# Substitutions in a minibinder against an Abi family protein

The target is an Abi family protein from Staphylococcus carnosus.

Target sequence: MKDINAIKTYLKTSKESKPYLSCKEQVILLKDRGLIIDNEEFALLQLEIISYYSLINAYSHFFKDKDNDHFVENTHFRDLFHCYQNDMRLKIMLKTLEEMIYMH

Starting binder sequence: SGPTTSFPLFLKDSDGNDFIVDVTVKVDSDKNINVDLSAHAADGDDSLDPDEVIQDAKDMLKRAEKAYKFAKKGYKLIINTDKKTVIDKN

Folding the sequences together gives this model.
Amino acid sequence: MKDINAIKTYLKTSKESKPYLSCKEQVILLKDRGLIIDNEEFALLQLEIISYYSLINAYSHFFKDKDNDHFVENTHFRDLFHCYQNDMRLKIMLKTLEEMIYMH
Amino acid sequence: SGPTTSFPLFLKDSDGNDFIVDVTVKVDSDKNINVDLSAHAADGDDSLDPDEVIQDAKDMLKRAEKAYKFAKKGYKLIINTDKKTVIDKN
């Protein structure tokens, strides 16, 4: 498993557009970028289930200044997770409404 | 009298305060989609103003309604808000 310096070197020198990091390495990188992770076990599980791209890449822009790879002060992992949950809940509501309309 | 559903949205205002917006959706026999919005601070601080997050929730719902074209199907979106909890302080 890479430490933070090895992760940064790997990302800097990788020729791949989407280089691989394990979920543990992803947590290390997120913490280095200033993300507060209140429950690491929960964060590891969500990264494994949802993926880094669907959870972090999808919502990080709300919590970063332009051209900055660090999160703004007091950004928590749960803030990004709540963005994901809100989107999923709205999609479920819309699907439920569609079903209620077609049942008529 | 029609079908109903409820769920929370977790929203943060521009000052970083966390809110819970409770959304209740009812579809009535006149093809109205009635949405009640009620917001409170996630930590229970009743002094916080929920107006920004209520507006954000309204905007999310209006965008979702347009994406699913409910108006073209003859349905009307009606959004009702509980603007603030008023605590009797005297």

Every structure and binding outcome here is a computed prediction, and none has been measured.

## Trial 1: F7V

What does F7V do to the interaction with the target?

Prediction: Nothing notable; the variant is about level with the starting design, which remains the reference, the design to beat. That design has no reliable placement on the target, so Phe7, in the binder's first strand, has no contacts to compare. Val7 rests against target Met93, but this hydrophobic pairing brings no overall gain.

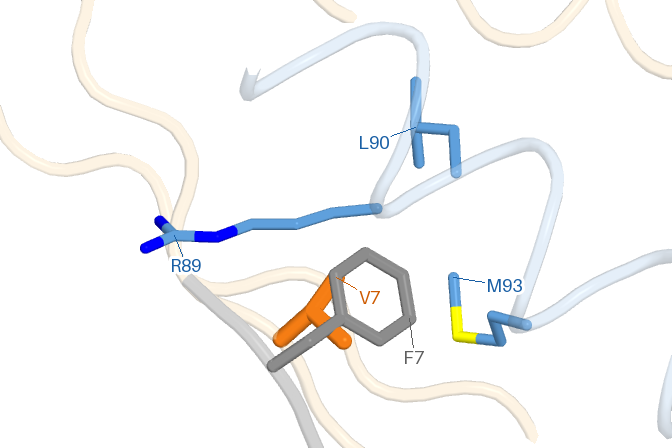
F7V near target Arg89, Leu90 and Met93, with the old side chain in gray, the new one in orange and target residues in blue. Here and below, any dashes link polar atoms that lie close in one sampled model; the text goes by what most predictions agree on, which may be fewer bonds.

## Trial 2: K12R

Can K12R be regarded as beneficial for engagement of the target?

Prediction: No, it is detrimental. Arginine keeps the positive charge at this first-strand position but spreads it over a broader group. Neither design settles convincingly on the target, so contacts cannot explain the decline.

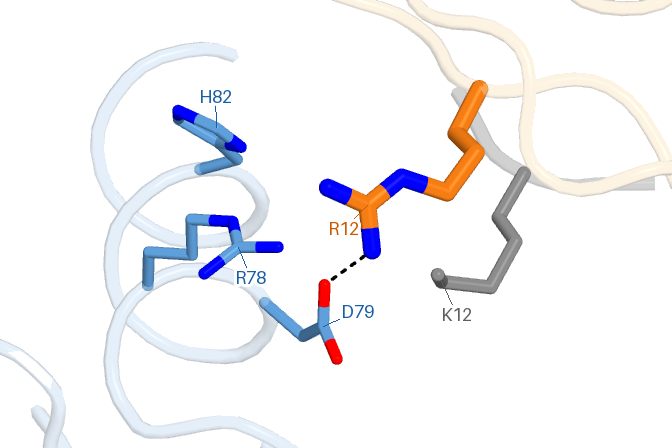
K12R with target Arg78, Asp79 and His82.

## Trial 3: K12L

Would K12L make the binder better?

Prediction: Probably not; it looks worse. Leucine replaces the charged side chain with a branched hydrocarbon, and placement stays uncertain. Since arginine also does worse, charge alone seems not to explain the preference for the binder's Lys12, which stays.

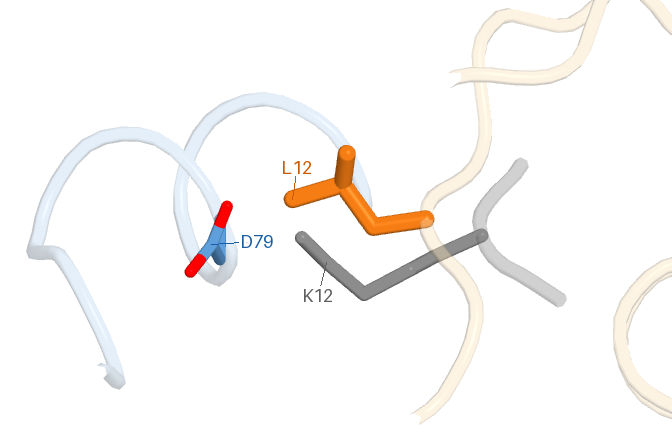
K12L with target Asp79.

## Trial 4: L11P

How does L11P affect the interaction with the target?

Prediction: It loosens the interaction. There are no dependable contacts before or after. Proline lacks a backbone amide hydrogen and fits poorly within most strands, so it may disturb the binder's first strand as well as removing leucine's hydrophobic bulk.

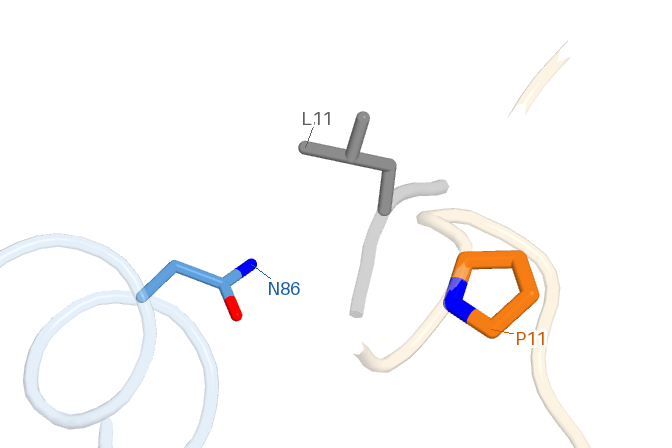
L11P with target Asn86.

## Trial 5: F70H

Is F70H beneficial for engagement of the target?

Prediction: Yes, it is beneficial, and the variant becomes the reference. The binder now takes up a definite position, yet His70, in one of its loops, makes no consistent contact with the target. The smaller, more polar ring may act indirectly through the loop, but the contacts do not reveal how.

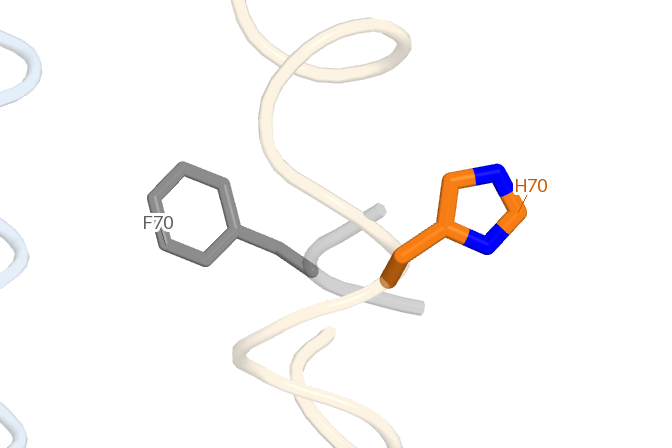
F70H, with the Phe70 binder superimposed on the variant's pose and no target residue near enough to draw.

## Trial 6: F10N

Would F10N improve the binder?

Prediction: Probably, yes, and by a large margin. In the binder's first strand, Phe10 lies against target His82 and Arg89, and its backbone hydrogen-bonds to target Asn86. Asn10 keeps the His82 contact and the backbone bond, gives up Arg89, and adds a hydrogen bond to target Gln85. Binder Leu9 meanwhile loses contact with target Leu90.

A compact amide plausibly suits this polar stretch of target helix better than a large hydrophobic ring. F10N joins F70H in the reference.

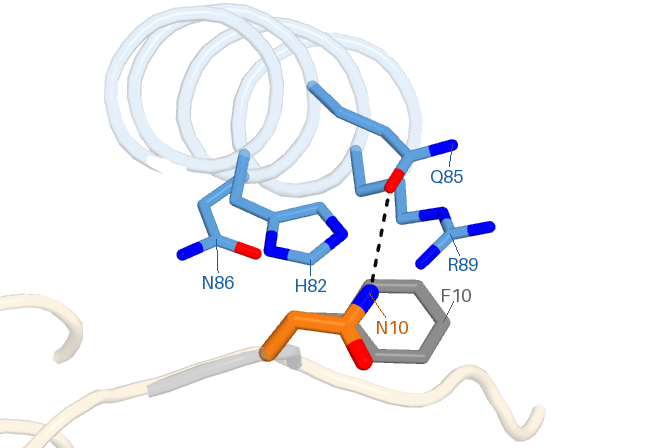
F10N with target His82, Gln85, Asn86 and Arg89.

## Trial 7: Y75R

What does Y75R do to the interaction?

Prediction: It loosens the interaction. Tyrosine and arginine both reach target Ile101 from this binder loop, but binder Ala64 loses its contact with target Leu94. An aromatic ring is probably a better partner for isoleucine than a flexible, charged chain, and Tyr75 stays.

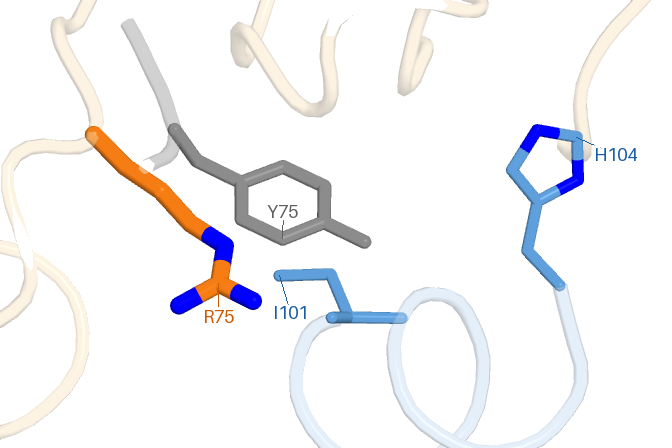
Y75R with target Ile101 and His104.

## Trial 8: V25I

Can V25I be regarded as helpful for engaging the target?

Prediction: No, it is strongly detrimental. Val25, in the binder's second strand, sits against target Met93 and Leu97. With isoleucine, the binder no longer has a reliable placement. The substitution adds just one carbon and stays hydrophobic, which suggests there is little room to spare.

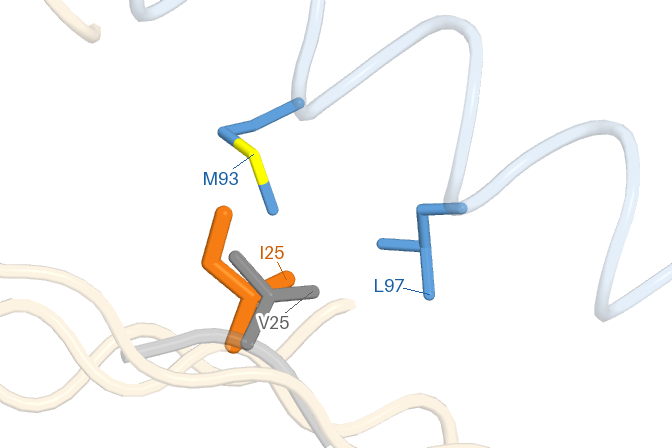
V25I with target Met93 and Leu97.

## Trial 9: V25M

Would V25M make a better binder?

Prediction: Probably not; it looks far worse. Valine's contacts with target Met93 and Leu97 again give way to an uncertain arrangement. Methionine is unbranched and flexible, yet it also fares badly, so the likely problem it shares with isoleucine is size.

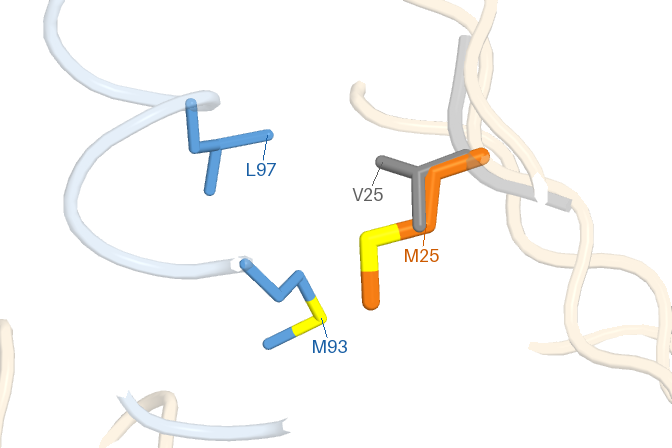
V25M with target Met93 and Leu97, the variant superimposed on the reference's pose.

## Trial 10: L11R

What happens to the interaction with L11R?

Prediction: It loosens greatly. Binder Leu11 only grazes target Asn86, yet arginine leaves the whole binder without a well-defined position. So slight a contact hardly explains the result. Given that proline also does worse here, leucine may support the binder's own fold around the first strand.

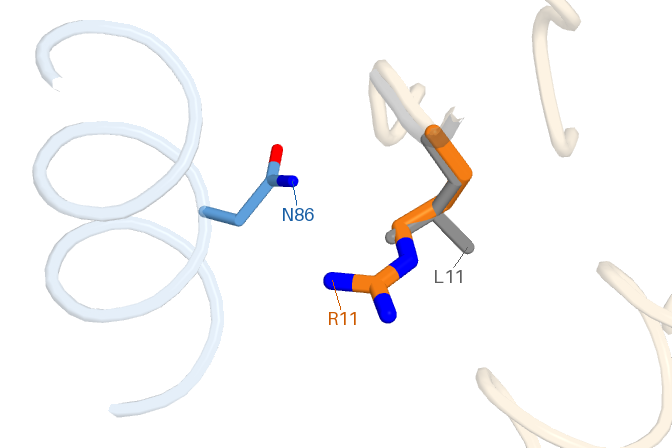
L11R with target Asn86.

## Trial 11: N10A

Does N10A benefit engagement of the target?

Prediction: No, it is highly detrimental. Binder Asn10 touches target His82 and hydrogen-bonds to target Gln85 and, through its backbone, Asn86. With alanine, no trustworthy interface remains. Asparagine outperforms both a larger and a smaller nonpolar residue, suggesting that its amide contributes something beyond relief from phenylalanine's bulk.

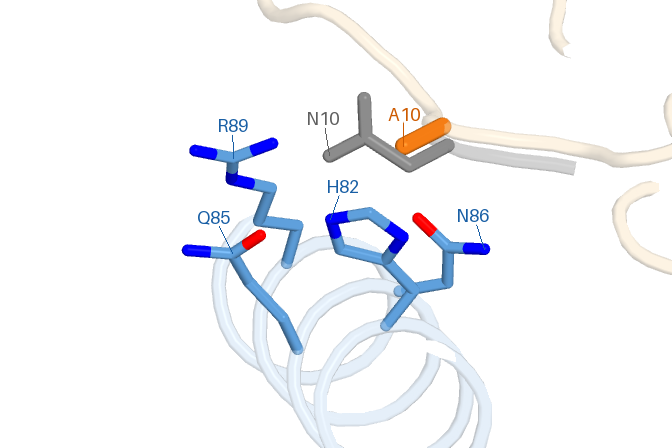
N10A with target His82, Gln85, Asn86 and Arg89.

## Trial 12: V25G

Would V25G make the binder better?

Prediction: Probably, yes. Where binder Val25 presses against target Met93 and Leu97, glycine only brushes them, and the binder shifts. Binder Thr5 and Val23 gain contact with target Met93, and binder Leu9 regains target Leu90. In exchange, Thr5 leaves target Thr96, binder Pro8 stops packing against target Arg89, and binder Asn10 loses its hydrogen bond to target Gln85, which is evidently dispensable in this arrangement.

Removing the side chain may let neighboring residues settle onto the target helix, consistent with the poor showing of larger residues here. V25G joins F10N and F70H in the reference.

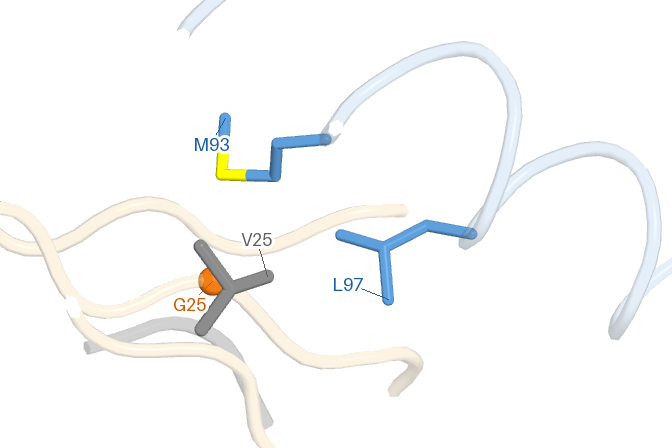
V25G with target Met93 and Leu97.

## Trial 13: T5L

What does T5L do to the interaction with the target?

Prediction: Nothing notable; the interaction holds. Thr5, in the binder's first strand, touches target Met93, while leucine also reaches target Thr96 and Leu97. Leucine is a reasonable match for this largely hydrophobic surface, but broader contact brings no clear advantage, and the reference keeps Thr5.

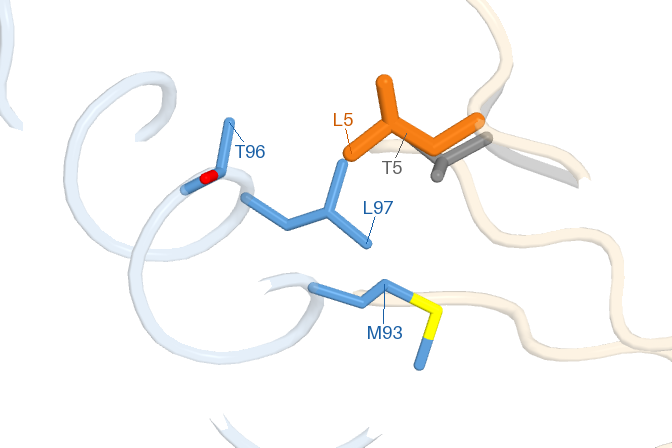
T5L with target Met93, Thr96 and Leu97.

## Trial 14: V35I

Can V35I be considered beneficial for engagement?

Prediction: No, it is strongly detrimental. Both side chains meet target Met93 from the binder's third strand, so the differences lie elsewhere. Binder Thr5 picks up target Leu97, binder Met60 and Ala64 pick up target Leu90, and binder Tyr68 loses target Lys95. The extra carbon may nudge the interface out of its preferred fit, though these contacts do not readily explain so large a decline.

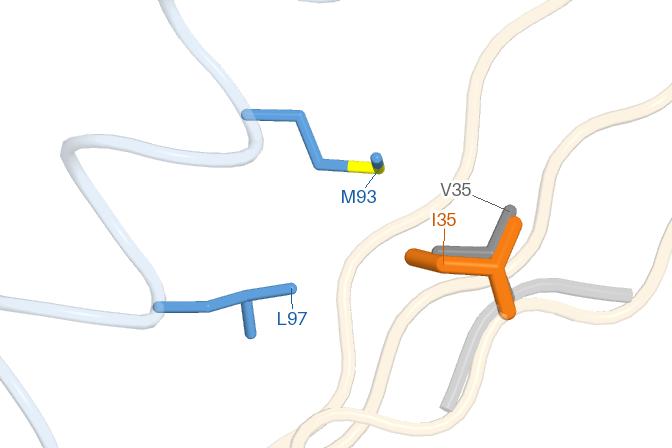
V35I with target Met93 and Leu97.

## Trial 15: P3Y

Would the binder be better with P3Y?

Prediction: Probably not; it looks unchanged. Pro3, in a loop near the binder's amino terminus, lies against target Met100. Tyrosine keeps that contact and extends to target Thr96 and Leu97. As with T5L, covering those residues seems to add little, and Pro3 stays.

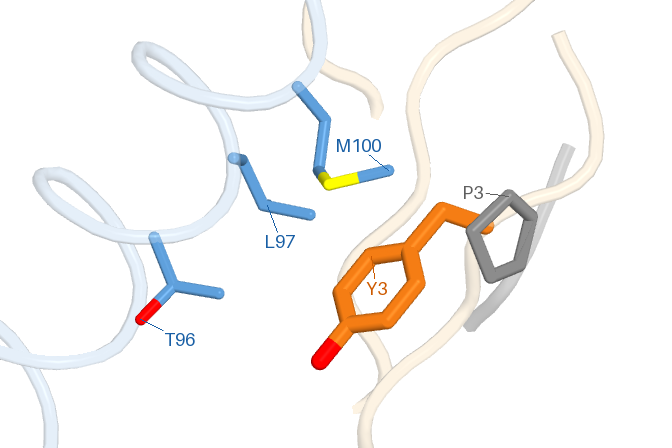
P3Y with target Thr96, Leu97 and Met100.

## Trial 16: F7L

How does F7L affect the interaction?

Prediction: It loosens the interaction greatly. Binder Phe7 nestles among target Arg89, Leu90 and Met93. With leucine, the binder sits differently, and this position faces target Leu94, Leu97 and Glu98. The broad ring probably helps hold the reference in place. F7V makes little difference in the starting design, but that design has no settled arrangement to lose.

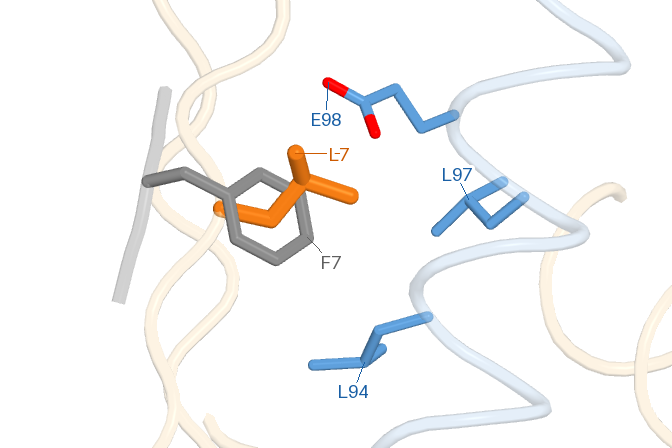
F7L with target Leu94, Leu97 and Glu98, the reference superimposed on the variant's pose.

## Trial 17: Y68L

Is Y68L beneficial for engaging the target?

Prediction: No, it is inconsequential. Tyr68, in a binder loop, lies along target Lys95 and Glu98, whereas leucine meets target Leu94. The new hydrophobic pairing may roughly offset the ring's lost contacts with those long, charged side chains. The reference keeps Tyr68.

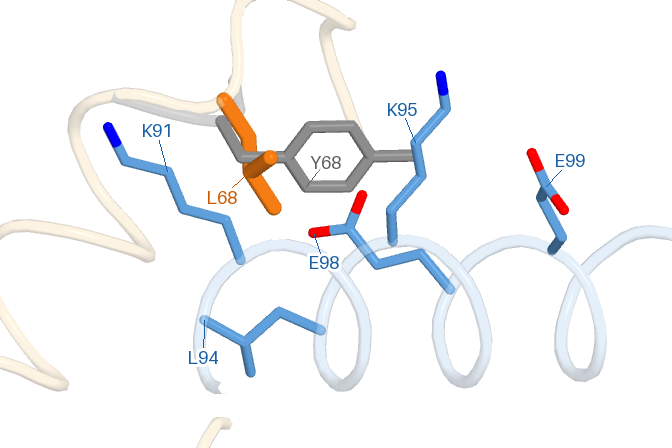
Y68L with target Lys91, Leu94, Lys95, Glu98 and Glu99.

## Trial 18: L9S

Would L9S improve the binder?

Prediction: Probably not; it looks far worse. Leu9, in the binder's first strand, rests on target Asn86 and Leu90, and with serine the binder cannot be placed with confidence. A short, polar side chain probably cannot cover target Leu90 as leucine does.

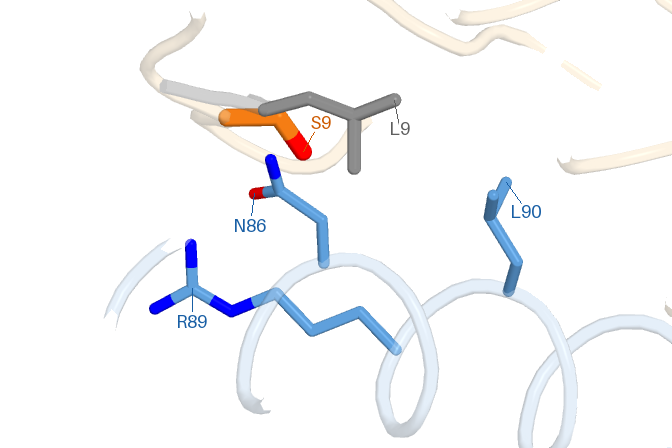
L9S with target Asn86, Arg89 and Leu90, the variant superimposed on the reference's pose.

## Trial 19: R63F

What does R63F do to the interaction with the target?

Prediction: It loosens the interaction severely. Arg63, in the binder's first helix, forms a salt bridge with target Asp87, while the phenylalanine variant finds no dependable placement. An uncharged ring cannot replace that pairing, which is the likely cause of the decline.

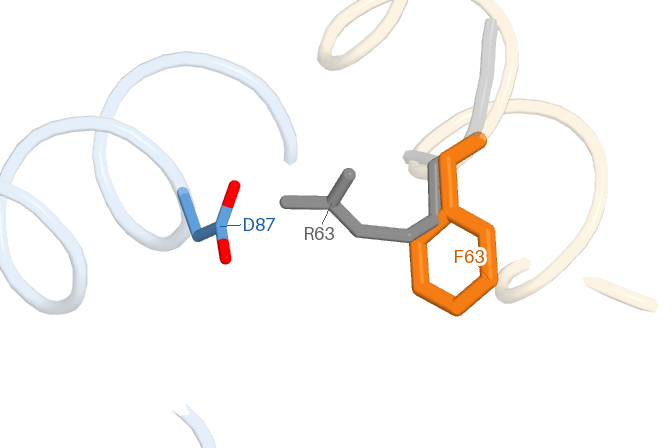
R63F with target Asp87, the variant superimposed on the reference's pose.

## The design with F10N, V25G and F70H

The best design overall carries F10N, V25G and F70H. It is predicted to engage the target far better than the starting design, through a confidently modelled interface.

Final binder sequence: SGPTTSFPLNLKDSDGNDFIVDVTGKVDSDKNINVDLSAHAADGDDSLDPDEVIQDAKDMLKRAEKAYKHAKKGYKLIINTDKKTVIDKN

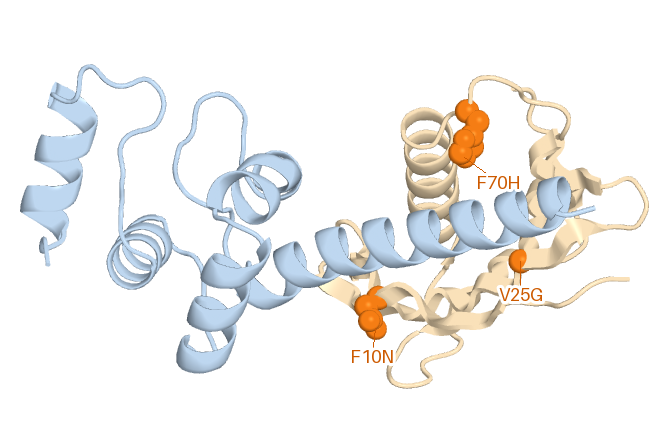
The whole final complex, with the target in pale blue, the binder in pale orange and the side chains that differ from the start as orange spheres.

## What does this target want from a binder?

The predictions favor a well-fitted hydrophobic surface over the target's helical Leu90, Met93, Leu94, Leu97 and Ile101. On the binder, aromatic Phe7 and aliphatic Leu9 appear central, accompanied by Val23, Val27, Ile33, Val35, Leu61 and Tyr75. Fit seems to matter more than bulk: glycine is preferred at binder position 25 and valine at 35, while larger residues at 3 and 5 add contacts without clear benefit.

Toward the polar end of the site, the predictions favor matching polar groups. Binder Asn10 lies against target His82, and the backbones of binder Pro8 and Asn10 hydrogen-bond to target Arg89 and Asn86, respectively. Binder Lys12 forms a salt bridge with target Asp79, as binder Arg63 does with target Asp87. In the binder's loops, histidine is favored over phenylalanine at 70 despite making no steady contact, and position 68 accepts tyrosine or leucine.

Within the binder, the predictions argue against enlarging positions 25 or 35, trading Phe7 for leucine or Leu9 for serine, and making positions 10 or 63 nonpolar. They also disfavor proline or arginine at 11, arginine at 75 and, at least in the starting design, arginine or leucine at 12.